# Mutating a minibinder against a single-stranded DNA-binding protein

The starting design is a helical minibinder of 78 residues, modelled against a single-stranded DNA-binding protein from Micrococcales.

Target sequence: MTNGVTITVVGWAATDPREVVGEGVPFTSFRVASTPRRYDARAGAWQDGRTEWFTVKAFRDTAVNVAGSVRKGDPVVVHGRLRTEEWDTESGPRTGLVVDAGAVGHDLSRGTAVFTRRTHATAEAPADTGAVTS

Starting binder sequence: SLERAFIKLLQSGDDPEAIYKFFKKLVKESKKAIKSGKREKLYEMIQMVDNFIEDFIEDEPKMRKKAEKLLKELKKAL

The two are predicted to dock like this:
């Protein structure tokens, strides 16, 4: 078992992923907002919990696939390693939650998606990139 | 609730009317938090306003100025 915190976040993409450009290690990031529903036994009802915000970061193939797939407003599931970051803003220092994503997907409890298998460009990829089209 | 209104904003895409409506609600709820003096509510509103500024109003300079002023007022009430 490796040290660190692993987390699964279910929420909504609050931004489009950053476009993957250039020839360096592919990188993207986007924001996720998660508003849990919690049962309040005193009220006998489900209530909105506090919205939590995450910066999701992805690299390499995951970054390329996320940038091509996730859009602002999409329901998402993100699994990865949780850490904090602190940065300076015009309003003072700010601490945020970051997920270094190992996996990102659409939350199919809220809709459907079409999966297209990705082939790496470093091979002479067949014309069939994992999609089955007739 | 403010959280449900935020989810509706996310689902609207970048509709300027939806952004404006949400901002008006954000101002109203922030003023209530300031009046209450409750630190937990102030922290919640600071986080929401800050993320709204960062994620939704990059191309809206007048609204951005108003939101930044609101953020400053919230922090002062802390």
């Amino acid at each position: 078992m490796t040290n660190g915190v692993t987390i699964t976040v279910v929420g909504w993409a609050a931004t489009d992923p950053r476009e993957v450009v250039g020839e360096g290690v592919p990188f993207t990031s986007f924001r996720v907002a998660s508003t849990p529903r919690r049962y309040d036994a005193r009220a006998g009802a489900w209530q909105d919990g506090r919205t939590e915000w995450f910066t999701v970061k992805a690299f390499r193939d995951t970054a390329v696939n996320v940038a091509g797939s996730v859009r602002k407003g999409d329901p998402v599931v993100v699994h990865g390693r949780l850490r904090t970051e602190e940065w300076d803003t015009e309003s003072g220092p700010r601490t945020g939650l970051v997920v270094d994503a190992g996996a990102v997907g659409h939350d199919l409890s809220r809709g459907t998606a079409v999966f297209t298998r990705r082939t790496h460009a470093t091979a002479e990829a067949p014309a069939d990139t994992g999609a089955v089209t007739s | 609730s403010l959280e449900r209104a935020f989810i509706k904003l996310l689902q609207s895409g970048d509709d300027p009317e939806a952004i404006y409506k949400f901002f008006k609600k954000l101002v109203k709820e922030s003023k209530k938090a300031i009046k209450s003096g409750k630190r937990e509510k102030l922290y919640e509103m600071i986080q929401m306003v800050d993320n709204f500024i960062e994620d939704f109003i990059e191309d809206e300079p007048k609204m951005r100025k108003k939101a930044e002023k609101l953020l400053k007022e919230l922090k002062k009430a802390l």

The binder lies across the target's strands and neighboring loops, mainly using helices 1 and 3. On helix 1, F6 rests against target A33 and W53, while I7, L10 and Q11 gather around target W12. On helix 3, D50, E54 and D55 form salt bridges with the target arginines R94 and R31.

All structures and binding outcomes here are computed predictions, not measurements. Each mutant is built on the best design so far, called the reference, and compared with it. Mutations are always in the binder, and target residues are identified as such.

## 1. D50E and E68N

D50 on helix 3 forms a salt bridge with target R94, while E68 on helix 4 sits near the like-charged target E90. With both mutations, predicted binding improves, and this mutant becomes the reference.

E50 keeps the salt bridge, and N68 hydrogen bonds to target E90. Binder R64 now also pairs with that glutamate, and E54 gains a hydrogen bond to target W87. Relief of charge repulsion plausibly helps, though the mutations' contributions cannot be separated.

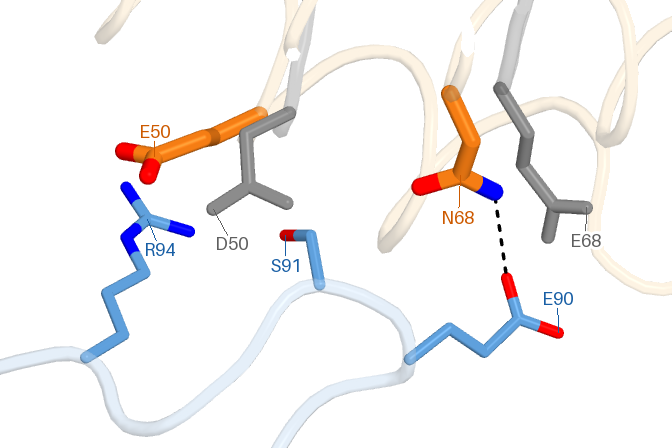
D50E and E68N with target E90, S91 and R94, showing old side chains in gray, new ones in orange and target residues in blue. In every panel, a dashed line is a polar contact in that particular model; a bond that most other predictions lack is treated as absent in the text.

## 2. E3A, L10I and K72R

On helix 1, E3 rests on target T35, and L10 on target A14 and K72. The binder's own K72, on helix 4, has no lasting contact. Together these mutations are predicted to favor binding, and all are carried forward.

A3 lies against target T35 and D48, I10 meets target W12, A14 and G73, and binder R72 remains unengaged. Removing an acid near target D48 may help, as may the branched isoleucine's fit.

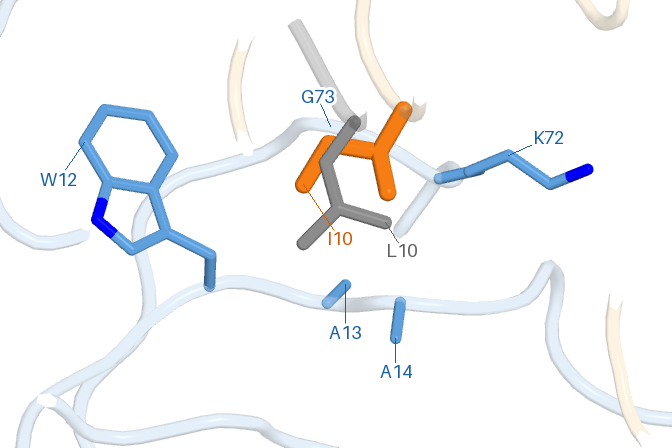
L10I with target W12, A13, A14, K72 and G73.

## 3. Q11R

Q11 on helix 1 only grazes target W12 and G73. In the Q11R mutant, predicted recognition of the target about equals that of the reference, which stays unchanged.

R11 lies against the tryptophan. Arginine often pairs well with aromatic rings, but here the contact brings no evident gain.

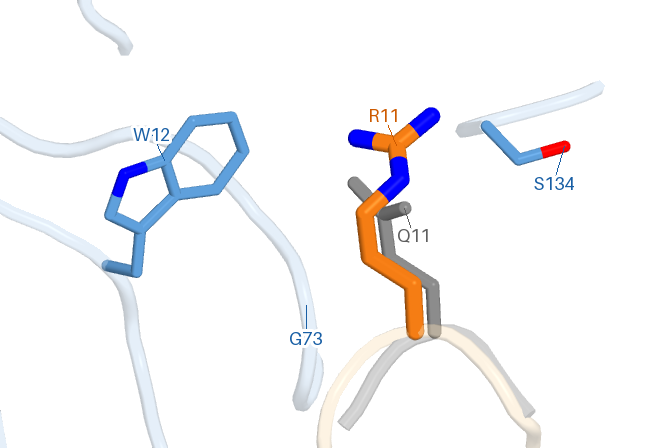
Q11R with target W12, G73 and S134.

## 4. E54D

E54 on helix 3 hydrogen bonds to target W87, and both leans on target R94 and forms a salt bridge with it. Shortening it to aspartate loosens the predicted hold, so E54 stays.

D54 keeps only the salt bridge. Binder K75 gains a hydrogen bond to the backbone of target S91, but helix 1 loses some packing. Since the charge is unchanged, glutamate's extra reach probably matters.

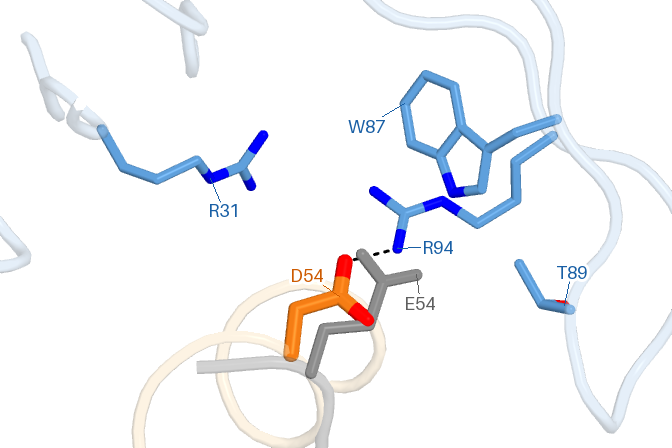
E54D with target R31, W87, T89 and R94.

## 5. I53K and N68R

I53 on helix 3 brushes target E90, to which N68 hydrogen bonds. For this pair of mutations, modelled binding worsens, and neither is kept.

Both new side chains form salt bridges with target E90, while E54 loses its bond to target W87 and its packing on target R94. With binder R64 already serving that glutamate, more positive charges may crowd the site. Extra salt bridges need not mean a better interface.

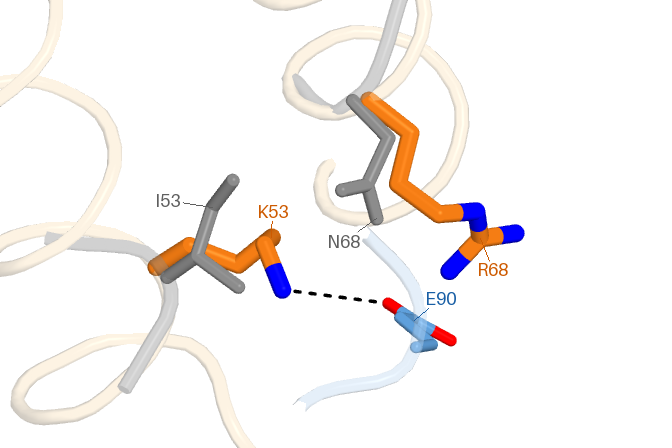
N68R and I53K with target E90.

## 6. R64K and K75H

On helix 4, R64 forms a salt bridge with target E90, and K75 lightly touches target S91. These mutations are predicted to disfavor binding, and the reference stands.

Neither replacement keeps a stable contact, and E54 no longer lies against target R94. The lost salt bridge is a likely contributor: lysine retains arginine's charge but lacks its reach and broad hydrogen-bonding head.

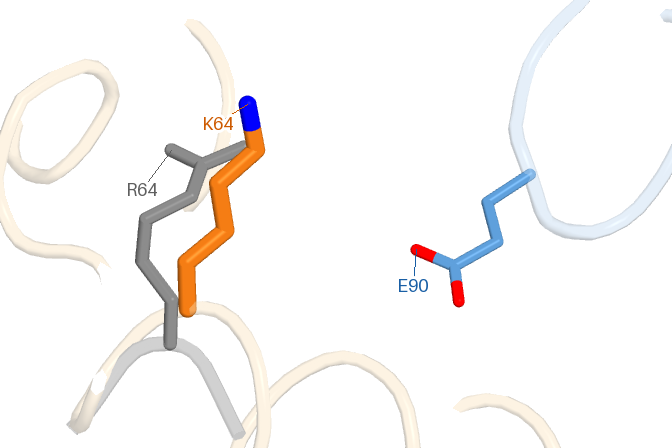
R64K with target E90.

## 7. E44Y

E44 on helix 3 rests against target R50. With tyrosine here, computed recognition is much the same as in the reference, so E44 is retained.

Y44 contacts target R50 and T51 and hydrogen bonds to the latter's backbone, while F6 also reaches that threonine. The contacts do not explain why this added engagement brings no gain.

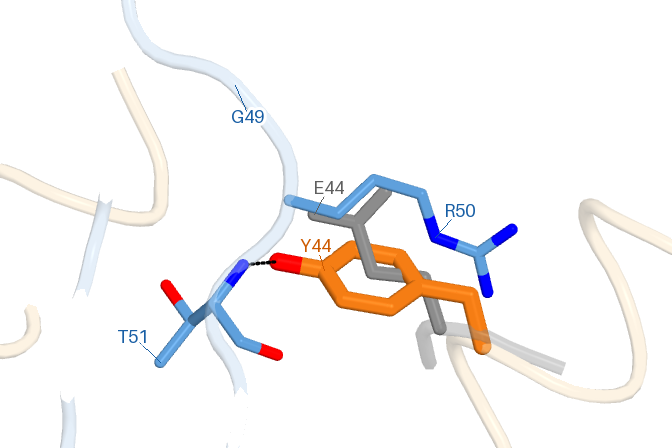
E44Y with target G49, R50 and T51.

## 8. E50L

E50 lies along target R94 and forms a salt bridge with it. On changing to leucine, the modelled hold becomes looser, and the mutant is set aside.

L50 still touches the arginine but offers nothing to its charged tip. Q47 picks up a hydrogen bond to target R94 while leaving target W53, and E54 loses packing too. Nonpolar contact alone seems insufficient at position 50.

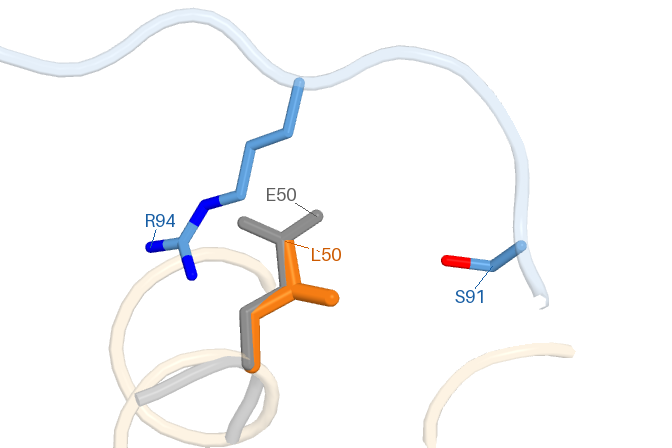
E50L with target S91 and R94.

## 9. A3L and E50R

A3 sits against target T35 and D48, and E50 pairs with target R94. With these mutations, predicted binding worsens sharply, and both are dropped.

Binder R50 places a positive charge beside target R94, probably turning attraction into repulsion. L3 touches only target T35, and S1 loses its hydrogen bond to target D48, suggesting that the bulkier residue disturbs the binder's N-terminus.

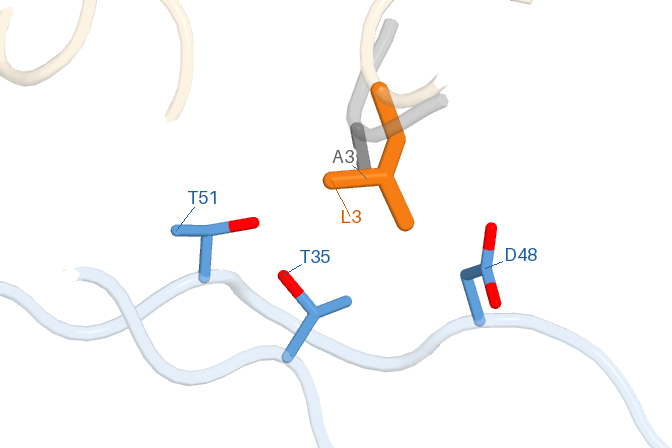
A3L with target T35, D48 and T51.

## 10. E50R and K75A

The same replacement of E50, the partner of target R94, now accompanies a mutation of K75, which skims target S91. The combination is expected to disfavor binding and is not adopted.

Binder R50 again faces a like charge, and A75 has no lasting contact. Repulsion fits both mutants carrying E50R. The milder decline here hints that A3L adds its own cost, although neither mutation is tested alone.

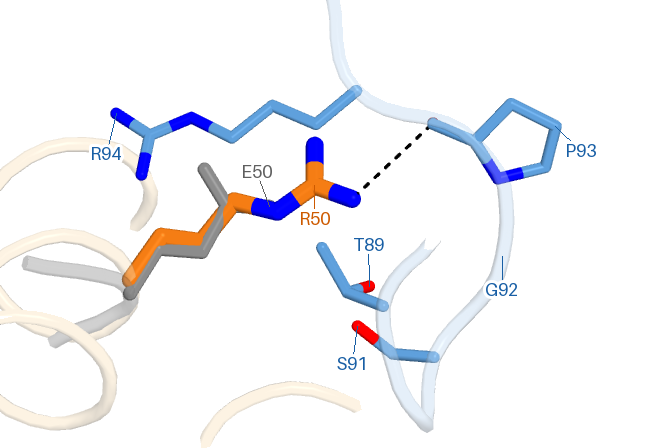
E50R with target T89, S91, G92, P93 and R94.

## 11. R4K, E54Y and F56Y

R4 on helix 1 sits near the like-charged target R37. On helix 3, E54 engages target W87 and R94, and F56 grazes target A14 and K72. This mutant's predicted recognition is far poorer than that of the reference, which remains in place.

K4 just reaches target D48, Y54 lies on target R31, and Y56 on target K72. Target R94 loses its salt bridges to both positions 50 and 54, though E50 gains a backbone hydrogen bond to it. Losing those charge pairs probably accounts for part of the decline.

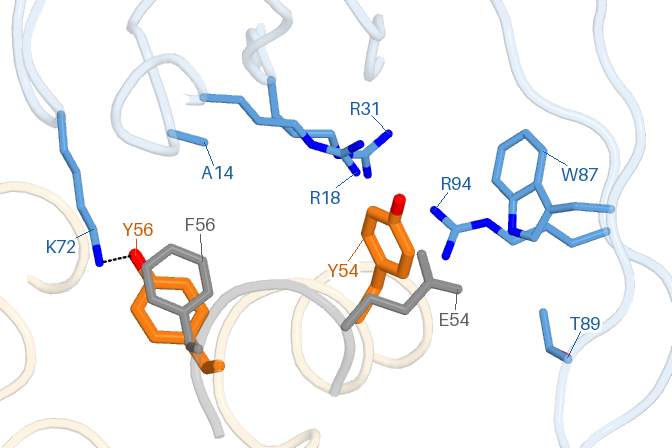
E54Y and F56Y with target A14, R18, R31, K72, W87, T89 and R94.

## 12. I10V, Q11F and E50D

I10 contacts target W12, A14 and G73, Q11 lightly touches target W12 and G73, and E50 pairs with target R94. After these mutations the computed hold is much looser, and none is kept.

V10 leaves the tryptophan, lying on target A14 and K72, while F11 covers target W12 and G73. D50 keeps its salt bridge, but E54 loses its bond to target W87. Shorter side chains at 10 and 50 may fit less well, but the contacts do not clearly explain so large a drop.

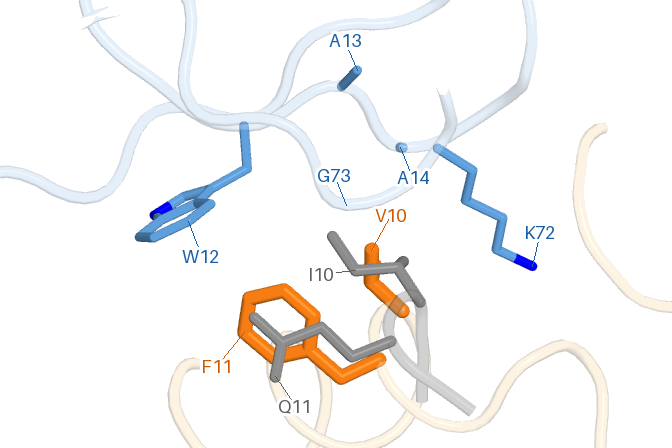
I10V and Q11F with target W12, A13, A14, K72 and G73.

## 13. Q11L and E50Q

Q11 makes only glancing contact with target W12 and G73, and E50 is salt-bridged to target R94. With both replaced, predicted binding holds about level, and the reference is unchanged.

L11 settles on target W12 and G73, and Q50 hydrogen bonds to the arginine, while A3 and M48 lose some packing. A neutral polar partner may therefore suffice at position 50, unless L11 is masking a loss.

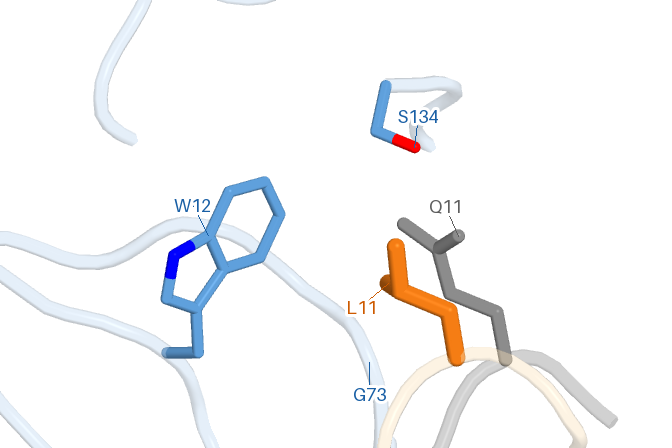
Q11L with target W12, G73 and S134.

## 14. D55S

D55 on helix 3 rests against target T15 and R31, forming a salt bridge with the latter. Serine at this position is predicted to favor binding, and the mutant becomes the reference.

S55 hydrogen bonds to the backbone of target A14, and its own backbone bonds to target K72. E54 now lies against target R31, and Q11 bonds to the backbone of target G73, although A3, F6 and I10 each give up some packing. The small hydroxyl probably suits this spot near the target's backbone, while a neighboring acid can serve the arginine.

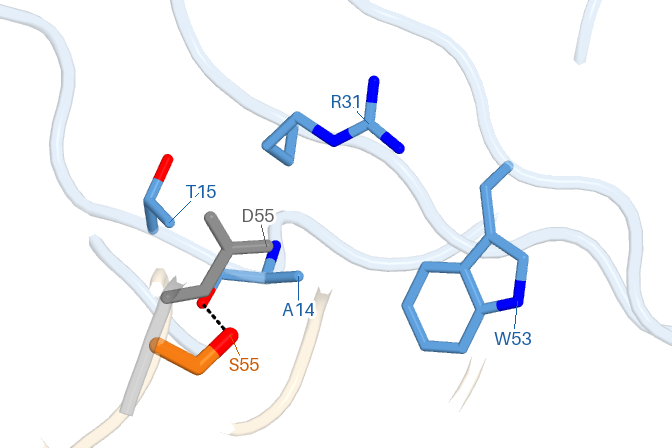
D55S with target A14, T15, R31 and W53.

## 15. R4P and R64K

In the current reference, R4 forms a salt bridge with target D48 despite the nearby target R37, and R64 pairs with target E90. Modelled recognition is poorer in this mutant, so both arginines stay.

P4 scarcely meets target D48, S1 loses its hydrogen bond there, and K64 again finds no stable partner. Either lost salt bridge could matter, and proline may also alter the start of helix 1.

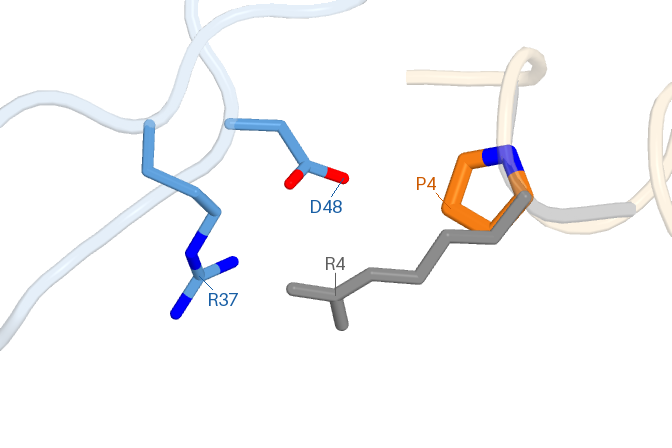
R4P with target R37 and D48.

## 16. Q11R, Q47E and K75R

Q11 touches target W12 and bonds to the backbone of target G73. Q47 on helix 3 bonds to target R50 and lies on target W53, while K75 hydrogen bonds to target S91. With these mutations the predicted hold is looser, and the reference stands.

E47 forms a salt bridge with target R50 and R75 keeps its bonds, but R11 loses target G73, and I10 and M48 lose packing. Q11R, neutral earlier, may cost more now that it removes a hydrogen bond, though its effect is not isolated.

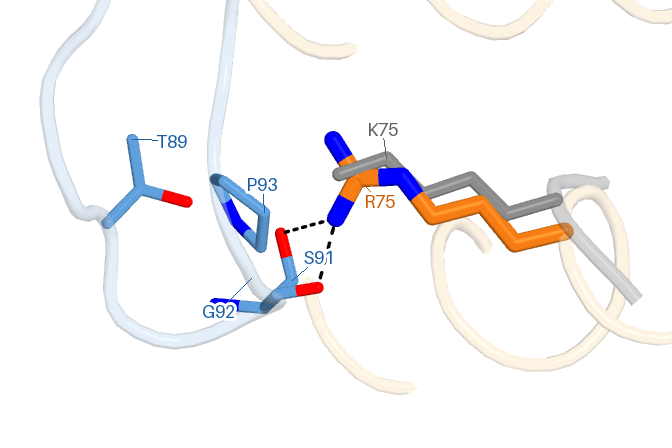
K75R with target T89, S91, G92 and P93.

## The resulting design

The best design is mutant 14, which carries E3A, L10I, D50E, D55S, E68N and K72R. Its interface is modelled with confidence, and its predicted binding is far better than that of the starting design.

Final binder sequence: SLARAFIKLIQSGDDPEAIYKFFKKLVKESKKAIKSGKREKLYEMIQMVENFIESFIEDEPKMRKKANKLLRELKKAL

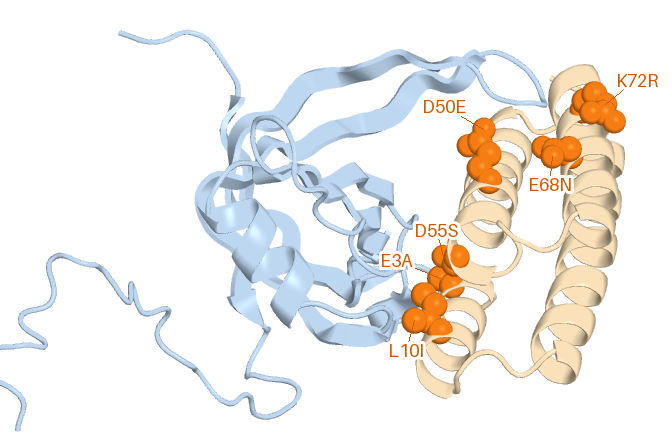
The whole final complex, with the target in pale blue, the binder in pale orange and side chains that differ from the start as orange spheres.

## What this target wants from a binder

The predictions favor long, polar partners for target R94 and R31. Glutamate at binder position 54 pairs with both, and glutamate at 50 supports target R94, with glutamine a possible substitute. Position 55 prefers a small serine that can bond to the target's backbone.

In the best model, target W12 and W53 provide the main packing surfaces, met by binder I7 and Q11 and by F6, Q47, M48 and N51, respectively. I10 covers target A14 and K72. Around these, the predictions favor keeping R4 for target D48, R64 and a neutral N68 for target E90, and hydrogen bonds from K75 to target S91, though these preferences rest on combined mutations.

The predictions argue against leucine or a positive charge at 50, against shortening E54 or making it aromatic, and against piling further basic residues around target E90. Added packing at 11 or 44 brings no predicted gain, so new contacts are best judged alongside those they displace.